Designing a minibinder for a phage tail terminator family protein

The target is a phage tail terminator family protein from Ruminiclostridium cellobioparum, possibly a single domain of it.

Target sequence: MITIEDIMDAINISLLSAFPEHSFYIENIPQNFKRPSFYIQLISDTWEDSNRSTTKERSSFQIIYFGTQNAYGITGIAEKSSVYETVKSLFKNGYIPVKNQMIKLSEQGFRAELRENRVNFTVDFEYFNLREENTQNLQKAKEIIINVKED

Starting binder sequence: SLLAKIAYLERQIARLKRRLKRLAARAEQLRASGRDAEVRRQIAEVQAQIQRAFRQLNYYKERYLDMLDRQ

All structures and binding effects here are predicted rather than measured, and they may be mistaken.

Q: With the starting binder as the template, what does A14K in helix 1 do?

A: Predicted binding is essentially unchanged, and the edit is dropped. The template has no reliable placement on the target, so A14 has no contacts to compare. The longer, positively charged lysine finds no consistent partner.

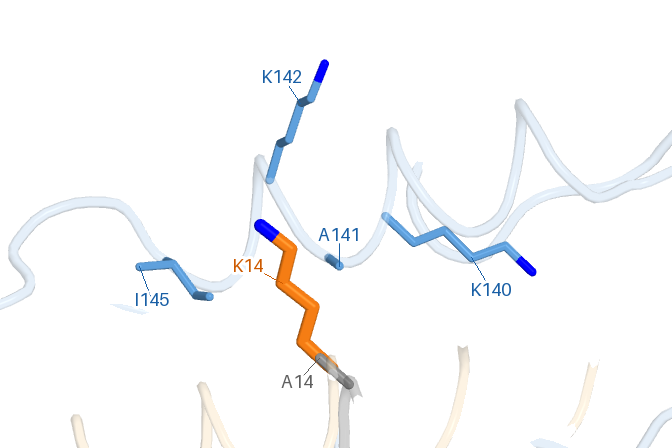
The binder edit A14K near target K140, A141, K142 and I145, with the old side chain in gray, the new one in orange and target residues in blue. Throughout, dashed lines are the polar contacts of just the one model drawn; a bond that most other predictions lack is treated as absent in the text.

Q: How does N58M, in helix 2, compare with the template?

A: It ranks worse and is not kept. A polar amide gives way to a flexible, nonpolar side chain, but neither design can be placed with confidence, so contacts cannot explain the drop.

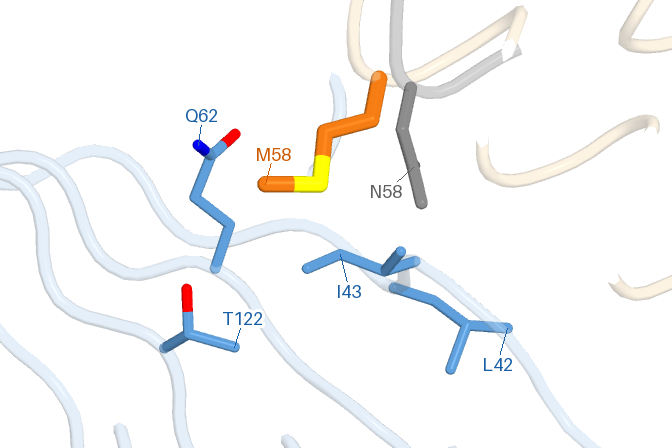
The binder edit N58M with target L42, I43, Q62 and T122.

Q: What happens with E28D/Q47K/L65I, which touches both helices?

A: This mutant scores far above the template and replaces it, carrying all three edits forward. The binder now has a defined position. Its I65 nestles against target Y39, I64, F66 and R118, a largely hydrophobic patch of strand residues that plausibly suits a branched, nonpolar side chain. Binder K47 hydrogen-bonds to the backbone of target W47. Binder D28 forms a salt bridge with target R131 and rests against E133, although it lies near the like charges of both D49 and E133. Because the edits arrive together, none can be given the credit alone.

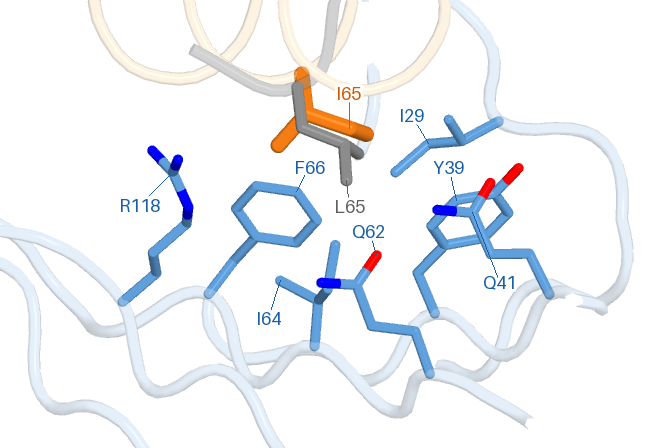
The binder edit L65I with target I29, Y39, Q41, Q62, I64, F66 and R118.

Q: How does the helix 2 mutant N58K/E62W/L68A fare?

A: Predicted binding is greatly reduced, so the template stays. Binder N58 lies against target I43 and hydrogen-bonds to its backbone. Lysine keeps the touch but loses the bond, and brings a positive charge near target R111. Binder E62 has a salt bridge with target R115, whereas tryptophan only grazes Q62 and N120. Binder L68 sits against target I29, Q31 and F33, and the small alanine scarcely reaches I29 and F33.

Binder Y64 and D69 gain contact with target I29 and F66, respectively, while helix 1 loses contacts with target W47, D49 and E133. Any of the three edits could contribute to the fall.

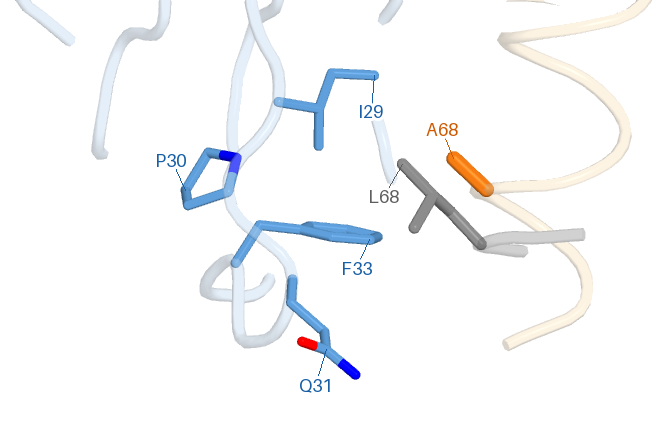
The binder edit L68A with target I29, P30, Q31 and F33.

Q: What is the effect of L68F on its own?

A: The mutant ranks far worse and is discarded. Phenylalanine still meets target I29 and F33, trades Q31 for F66, and makes a backbone hydrogen bond to R35. Binder D69 adds a backbone hydrogen bond to target N117, but binder A24 and D28 slip away from target W47 and E133. The new contacts do not make the loss obvious. One reading is that the rigid ring fits these target loops less well than leucine and shifts the whole binder, so hydrophobicity alone is not enough.

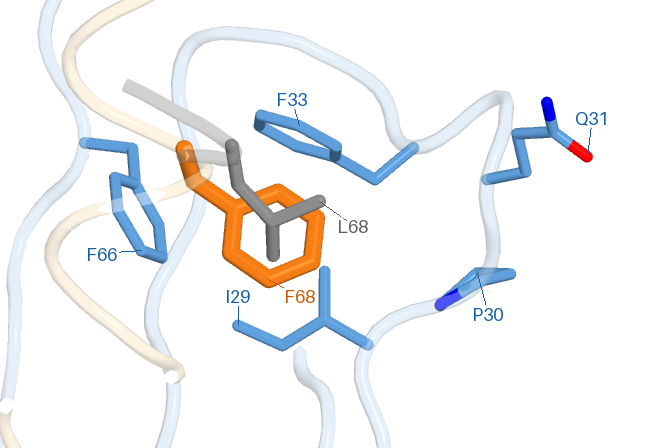
The binder edit L68F with target I29, P30, Q31, F33 and F66.

Q: Where does R31L/F54A/K61R rank?

A: It ranks below the template, which is retained. Binder R31, in helix 1, has a salt bridge with target D49 while lying near the like charge of R131. Leucine has neither interaction and just brushes target R52. In helix 2, the F54 ring covers target L42, I43 and S44, but alanine makes only a faint contact with I43. Arginine at 61 stays against target Q41, as lysine does, and adds a hydrogen bond to the backbone of L42. Binder E62 also loses its salt bridge to target R115. The lost ring and charge pairs may outweigh the new bond, though the edits cannot be separated.

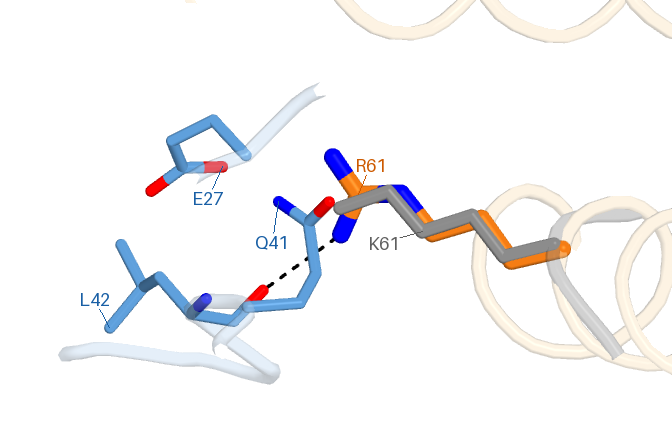
The binder edit K61R with target E27, Q41 and L42.

Q: What does N58M/Y64V/D66Q do to helix 2?

A: Predicted binding falls sharply, and the edits are rejected. In the template, binder N58 and Y64 hydrogen-bond to the backbone of target I43 and I29, respectively, and binder D66 pairs with target R115 and R118. Methionine and valine lack the polar groups for those bonds, and glutamine has no charge. The mutant cannot be docked reliably, so the loss of these anchors is only a likely explanation.

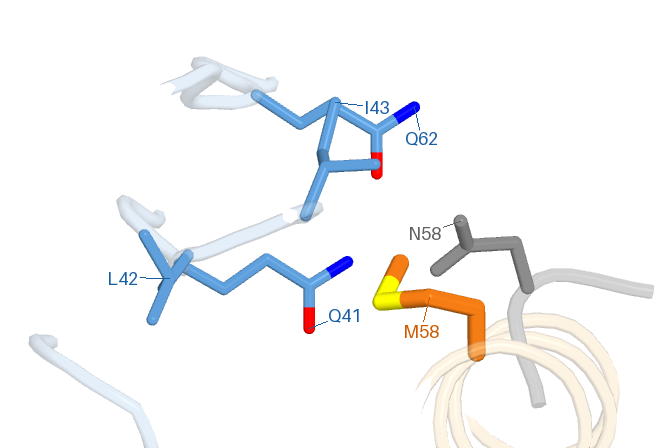
The binder edit N58M with target Q41, L42, I43 and Q62.

Q: How does K21E/Q51Y/L68N compare?

A: It scores far below the template and is set aside. Binder K21, in helix 1, lies against target E132 and forms a salt bridge that glutamate could not make. Binder Q51, in helix 2, only skims target T46. At 68, a polar asparagine replaces the leucine facing target I29 and F33. With no trustworthy placement for the mutant, its new contacts are unknown, but the charge reversal and the lost nonpolar surface are both suspects.

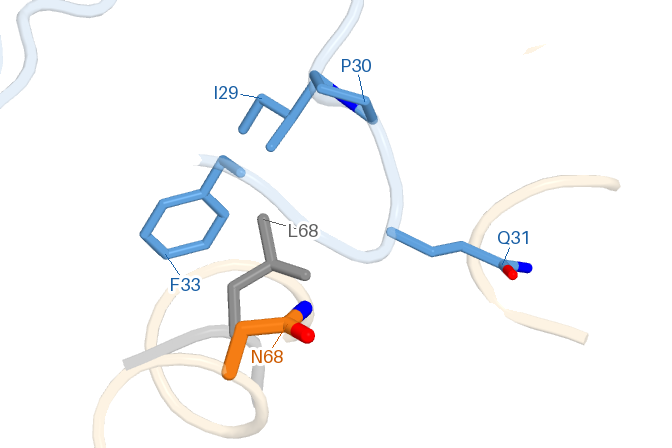
The binder edit L68N with target I29, P30, Q31 and F33.

Q: What follows from K17E in helix 1?

A: Predicted binding is reduced, and K17 stays. The lysine forms a salt bridge with D45 on a target strand, while glutamate holds no lasting contact. Binder K21 also stops resting against target E132. Since this edit is made alone, it is good evidence that position 17 prefers a positive charge to a negative one opposite the target's aspartate.

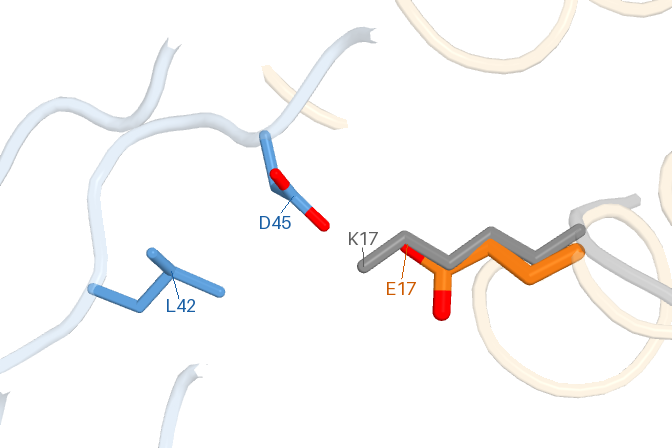
The binder edit K17E with target L42 and D45.

Q: Does E38G, in helix 2, change the ranking?

A: The mutant ranks about level with the template and is not adopted. Neither glutamate nor glycine engages the target consistently. Glycine often destabilizes a helix, but no clear cost shows here.

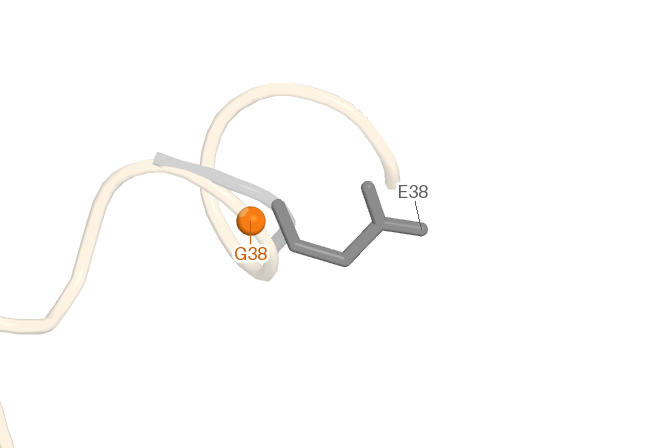
The binder edit E38G, with no target residue close enough to draw.

Q: What about D66Q/L68V/D69L, near the end of helix 2?

A: This mutant ranks far worse, leaving the template in place. Binder D66 loses its salt bridges with target R115 and R118, which glutamine hardly reaches. The shorter valine at 68 keeps target Q31 and F33 but lets go of I29. Binder D69 has salt bridges with target R35 and R118 and a backbone hydrogen bond to R35. Leucine loses these and simply leans on target F66 and R118.

Binder I65 also pulls away from target I64 and R118, while binder K17 and Y64 settle against target D45 and I29. The arginine cluster probably needs acidic partners, although the edit at 68 could account for much of the loss.

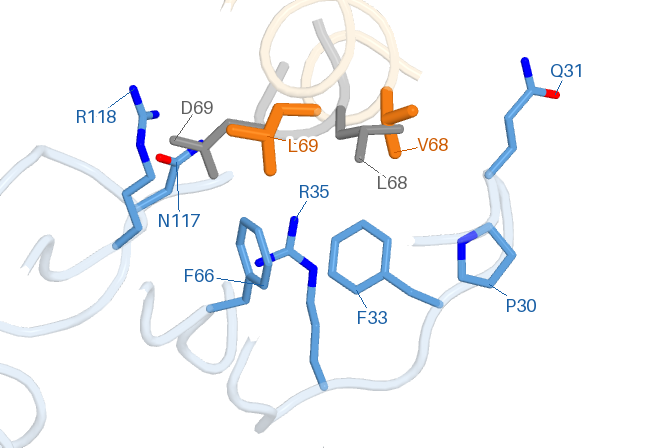
The binder edits D69L and L68V with target P30, Q31, F33, R35, F66, N117 and R118.

Q: How does A24L/R31N/L68T score?

A: It scores far lower than the template and is not carried forward. Binder A24 sits against target W47, where leucine would need more room. Asparagine at 31 cannot reproduce arginine's salt bridge to target D49, and threonine at 68 is smaller and more polar than leucine. The mutant's position on the target is uncertain, so these remain chemical expectations.

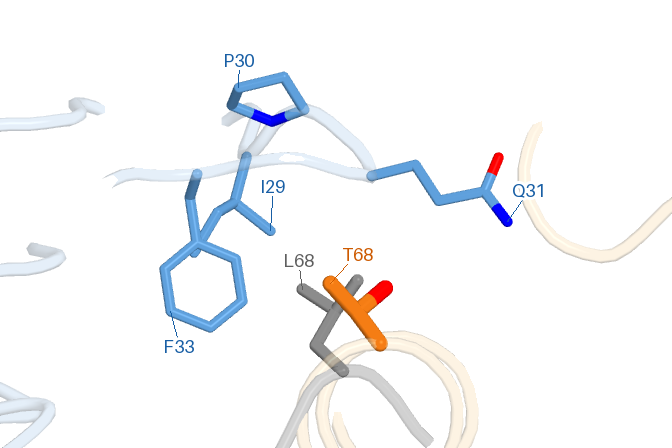
The binder edit L68T with target I29, P30, Q31 and F33.

Q: What does the charge reversal K5E do early in helix 1?

A: Predicted binding stays much the same, and the template keeps K5. Neither side chain has a regular partner on the target. Binder K21, A24 and D28 lose their close fit against target E132, W47 and E133 without a clear penalty, which suggests that those touches matter little.

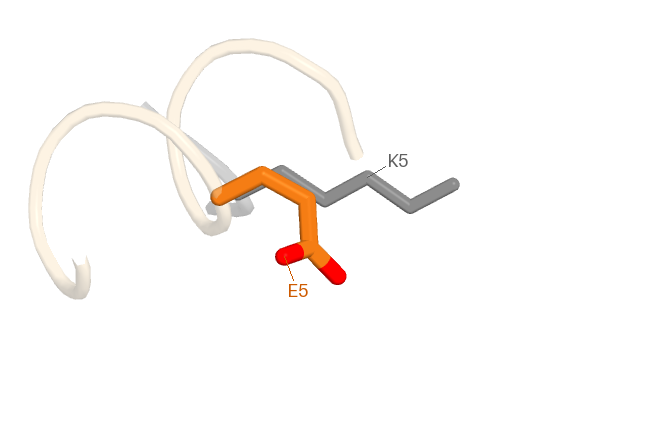
The binder edit K5E, with no target residue close enough to draw.

Q: What is the result of K21H/F54T/L68H?

A: Predicted binding is much reduced, and none of the edits is kept. Histidine at 21, usually neutral, is a poor substitute in the salt bridge to target E132. Threonine at 54 lacks the ring that covers target L42, I43 and S44, and histidine at 68 puts a polar ring in place of leucine. No dependable binding position emerges to show which matters most. Every replacement of L68 has come with a large drop, though only L68F tests the position alone.

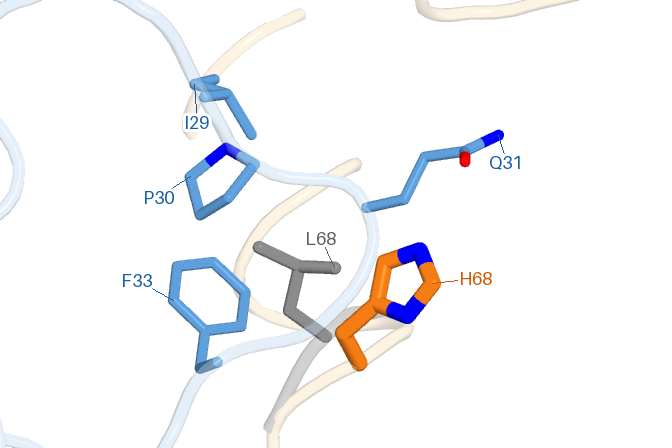
The binder edit L68H with target I29, P30, Q31 and F33.

Q: How does K17R/K21E/K47R rank against the template?

A: It ranks worse, so all three lysines remain. Arginine at 17 preserves the salt bridge to target D45 and adds contact with W47. Arginine at 47 preserves the hydrogen bond to the backbone of target W47 and reaches E48. Binder R31 is no longer near the like charge of target R131. Glutamate at 21, however, gives up the salt bridge to target E132 and only grazes W47. That reversal is the likeliest cause, though it is not tested alone.

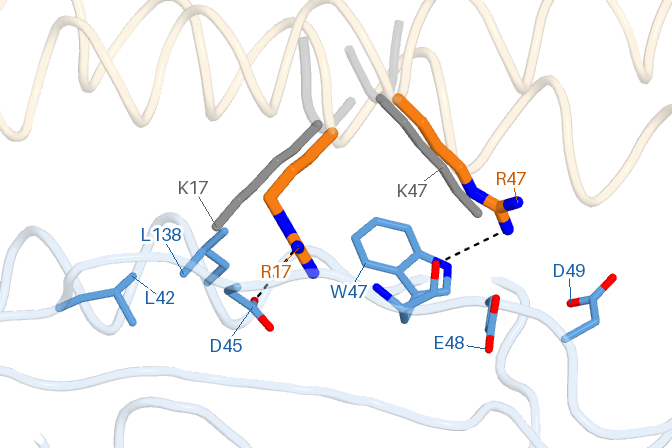
The binder edits K17R and K47R with target L42, D45, W47, E48, D49 and L138.

Q: What comes of replacing three glutamates in E10S/E38G/E45A?

A: Predicted binding is improved, and this mutant becomes the template with all three edits. Binder E10, in helix 1, lies near the like charge of target E27, and serine removes that pairing without making a stable contact of its own. Positions 38 and 45, in helix 2, have no persistent target contact before or after. Binder R40 gains a salt bridge with target D49. Less negative charge near the target's acidic residues may explain the gain. E38G alone made little difference, which hints at the other edits without singling out either.

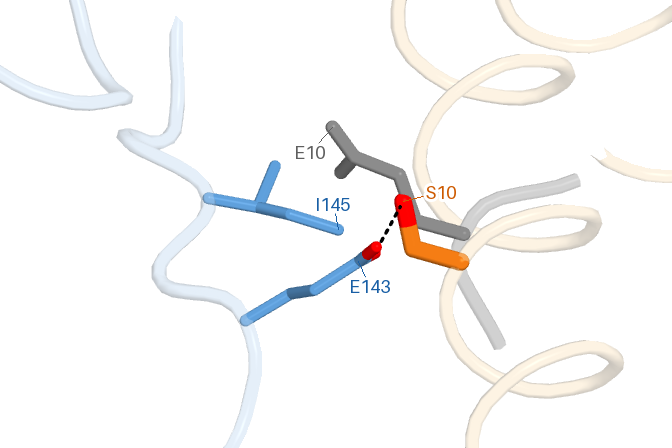
The binder edit E10S with target E143 and I145.

Q: What does I50T, in helix 2, do to this template?

A: The mutant ranks better and is adopted. Neither isoleucine nor threonine has a sustained contact with the target, so the effect appears indirect. Binder I43 takes over from binder L20 against target W47, and binder Y64 comes to rest against target I29. The smaller side chain may let the helices settle differently, but the contacts do not establish why.

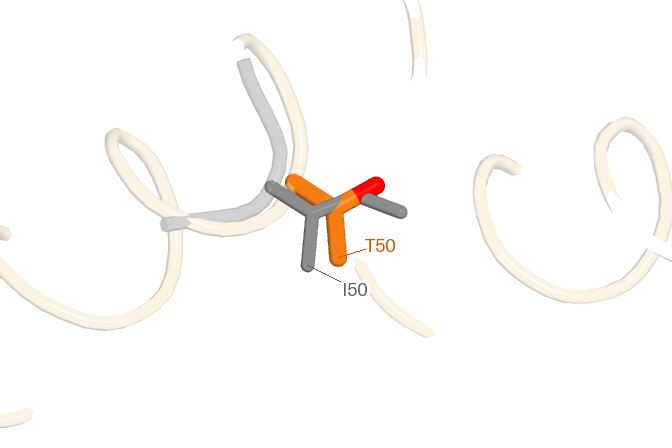
The binder edit I50T, with no target residue close enough to draw.

The best design overall is E10S/E28D/E38G/E45A/Q47K/I50T/L65I. It ranks far better than the start and has a confidently predicted interface.

Final binder sequence: SLLAKIAYLSRQIARLKRRLKRLAARADQLRASGRDAGVRRQIAAVKAQTQRAFRQLNYYKERYIDMLDRQ

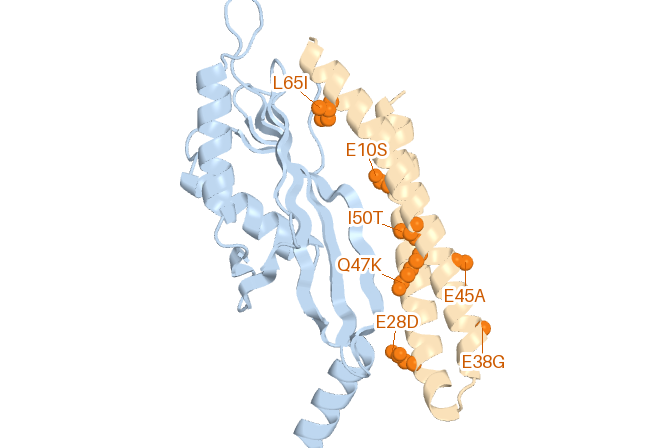
The final complex, with the target in pale blue, the binder in pale orange and side chains that differ from the start as orange spheres.

The predictions favor a binder whose second helix carries most of the interface. Its nonpolar anchors are leucine at 68 against target I29, Q31 and F33, isoleucine at 65 against target Y39, I64, F66 and R118, and an aromatic ring at 54 over target L42, I43 and S44. Binder A24, I43 and K47 gather around target W47. Polar side chains at binder K47, Q51, N58 and Y64 hydrogen-bond to the target's backbone at W47, D45, I43 and I29, respectively.

The favored charges complement the target's. Acidic binder E62, D66 and D69 face the cluster of target R35, R115 and R118, and binder D28 pairs with target R131. Basic binder K17, K21 and K61 meet target D45, E132 and E27, respectively.

The predictions argue most directly against phenylalanine at 68, glutamate at 17 and methionine at 58. With less certainty, because the edits come in groups, they also disfavor smaller or polar residues at 68, shrinking F54, reversing the charge at 21, neutralizing the acids that face the arginines, and keeping an acid at 10 near target E27.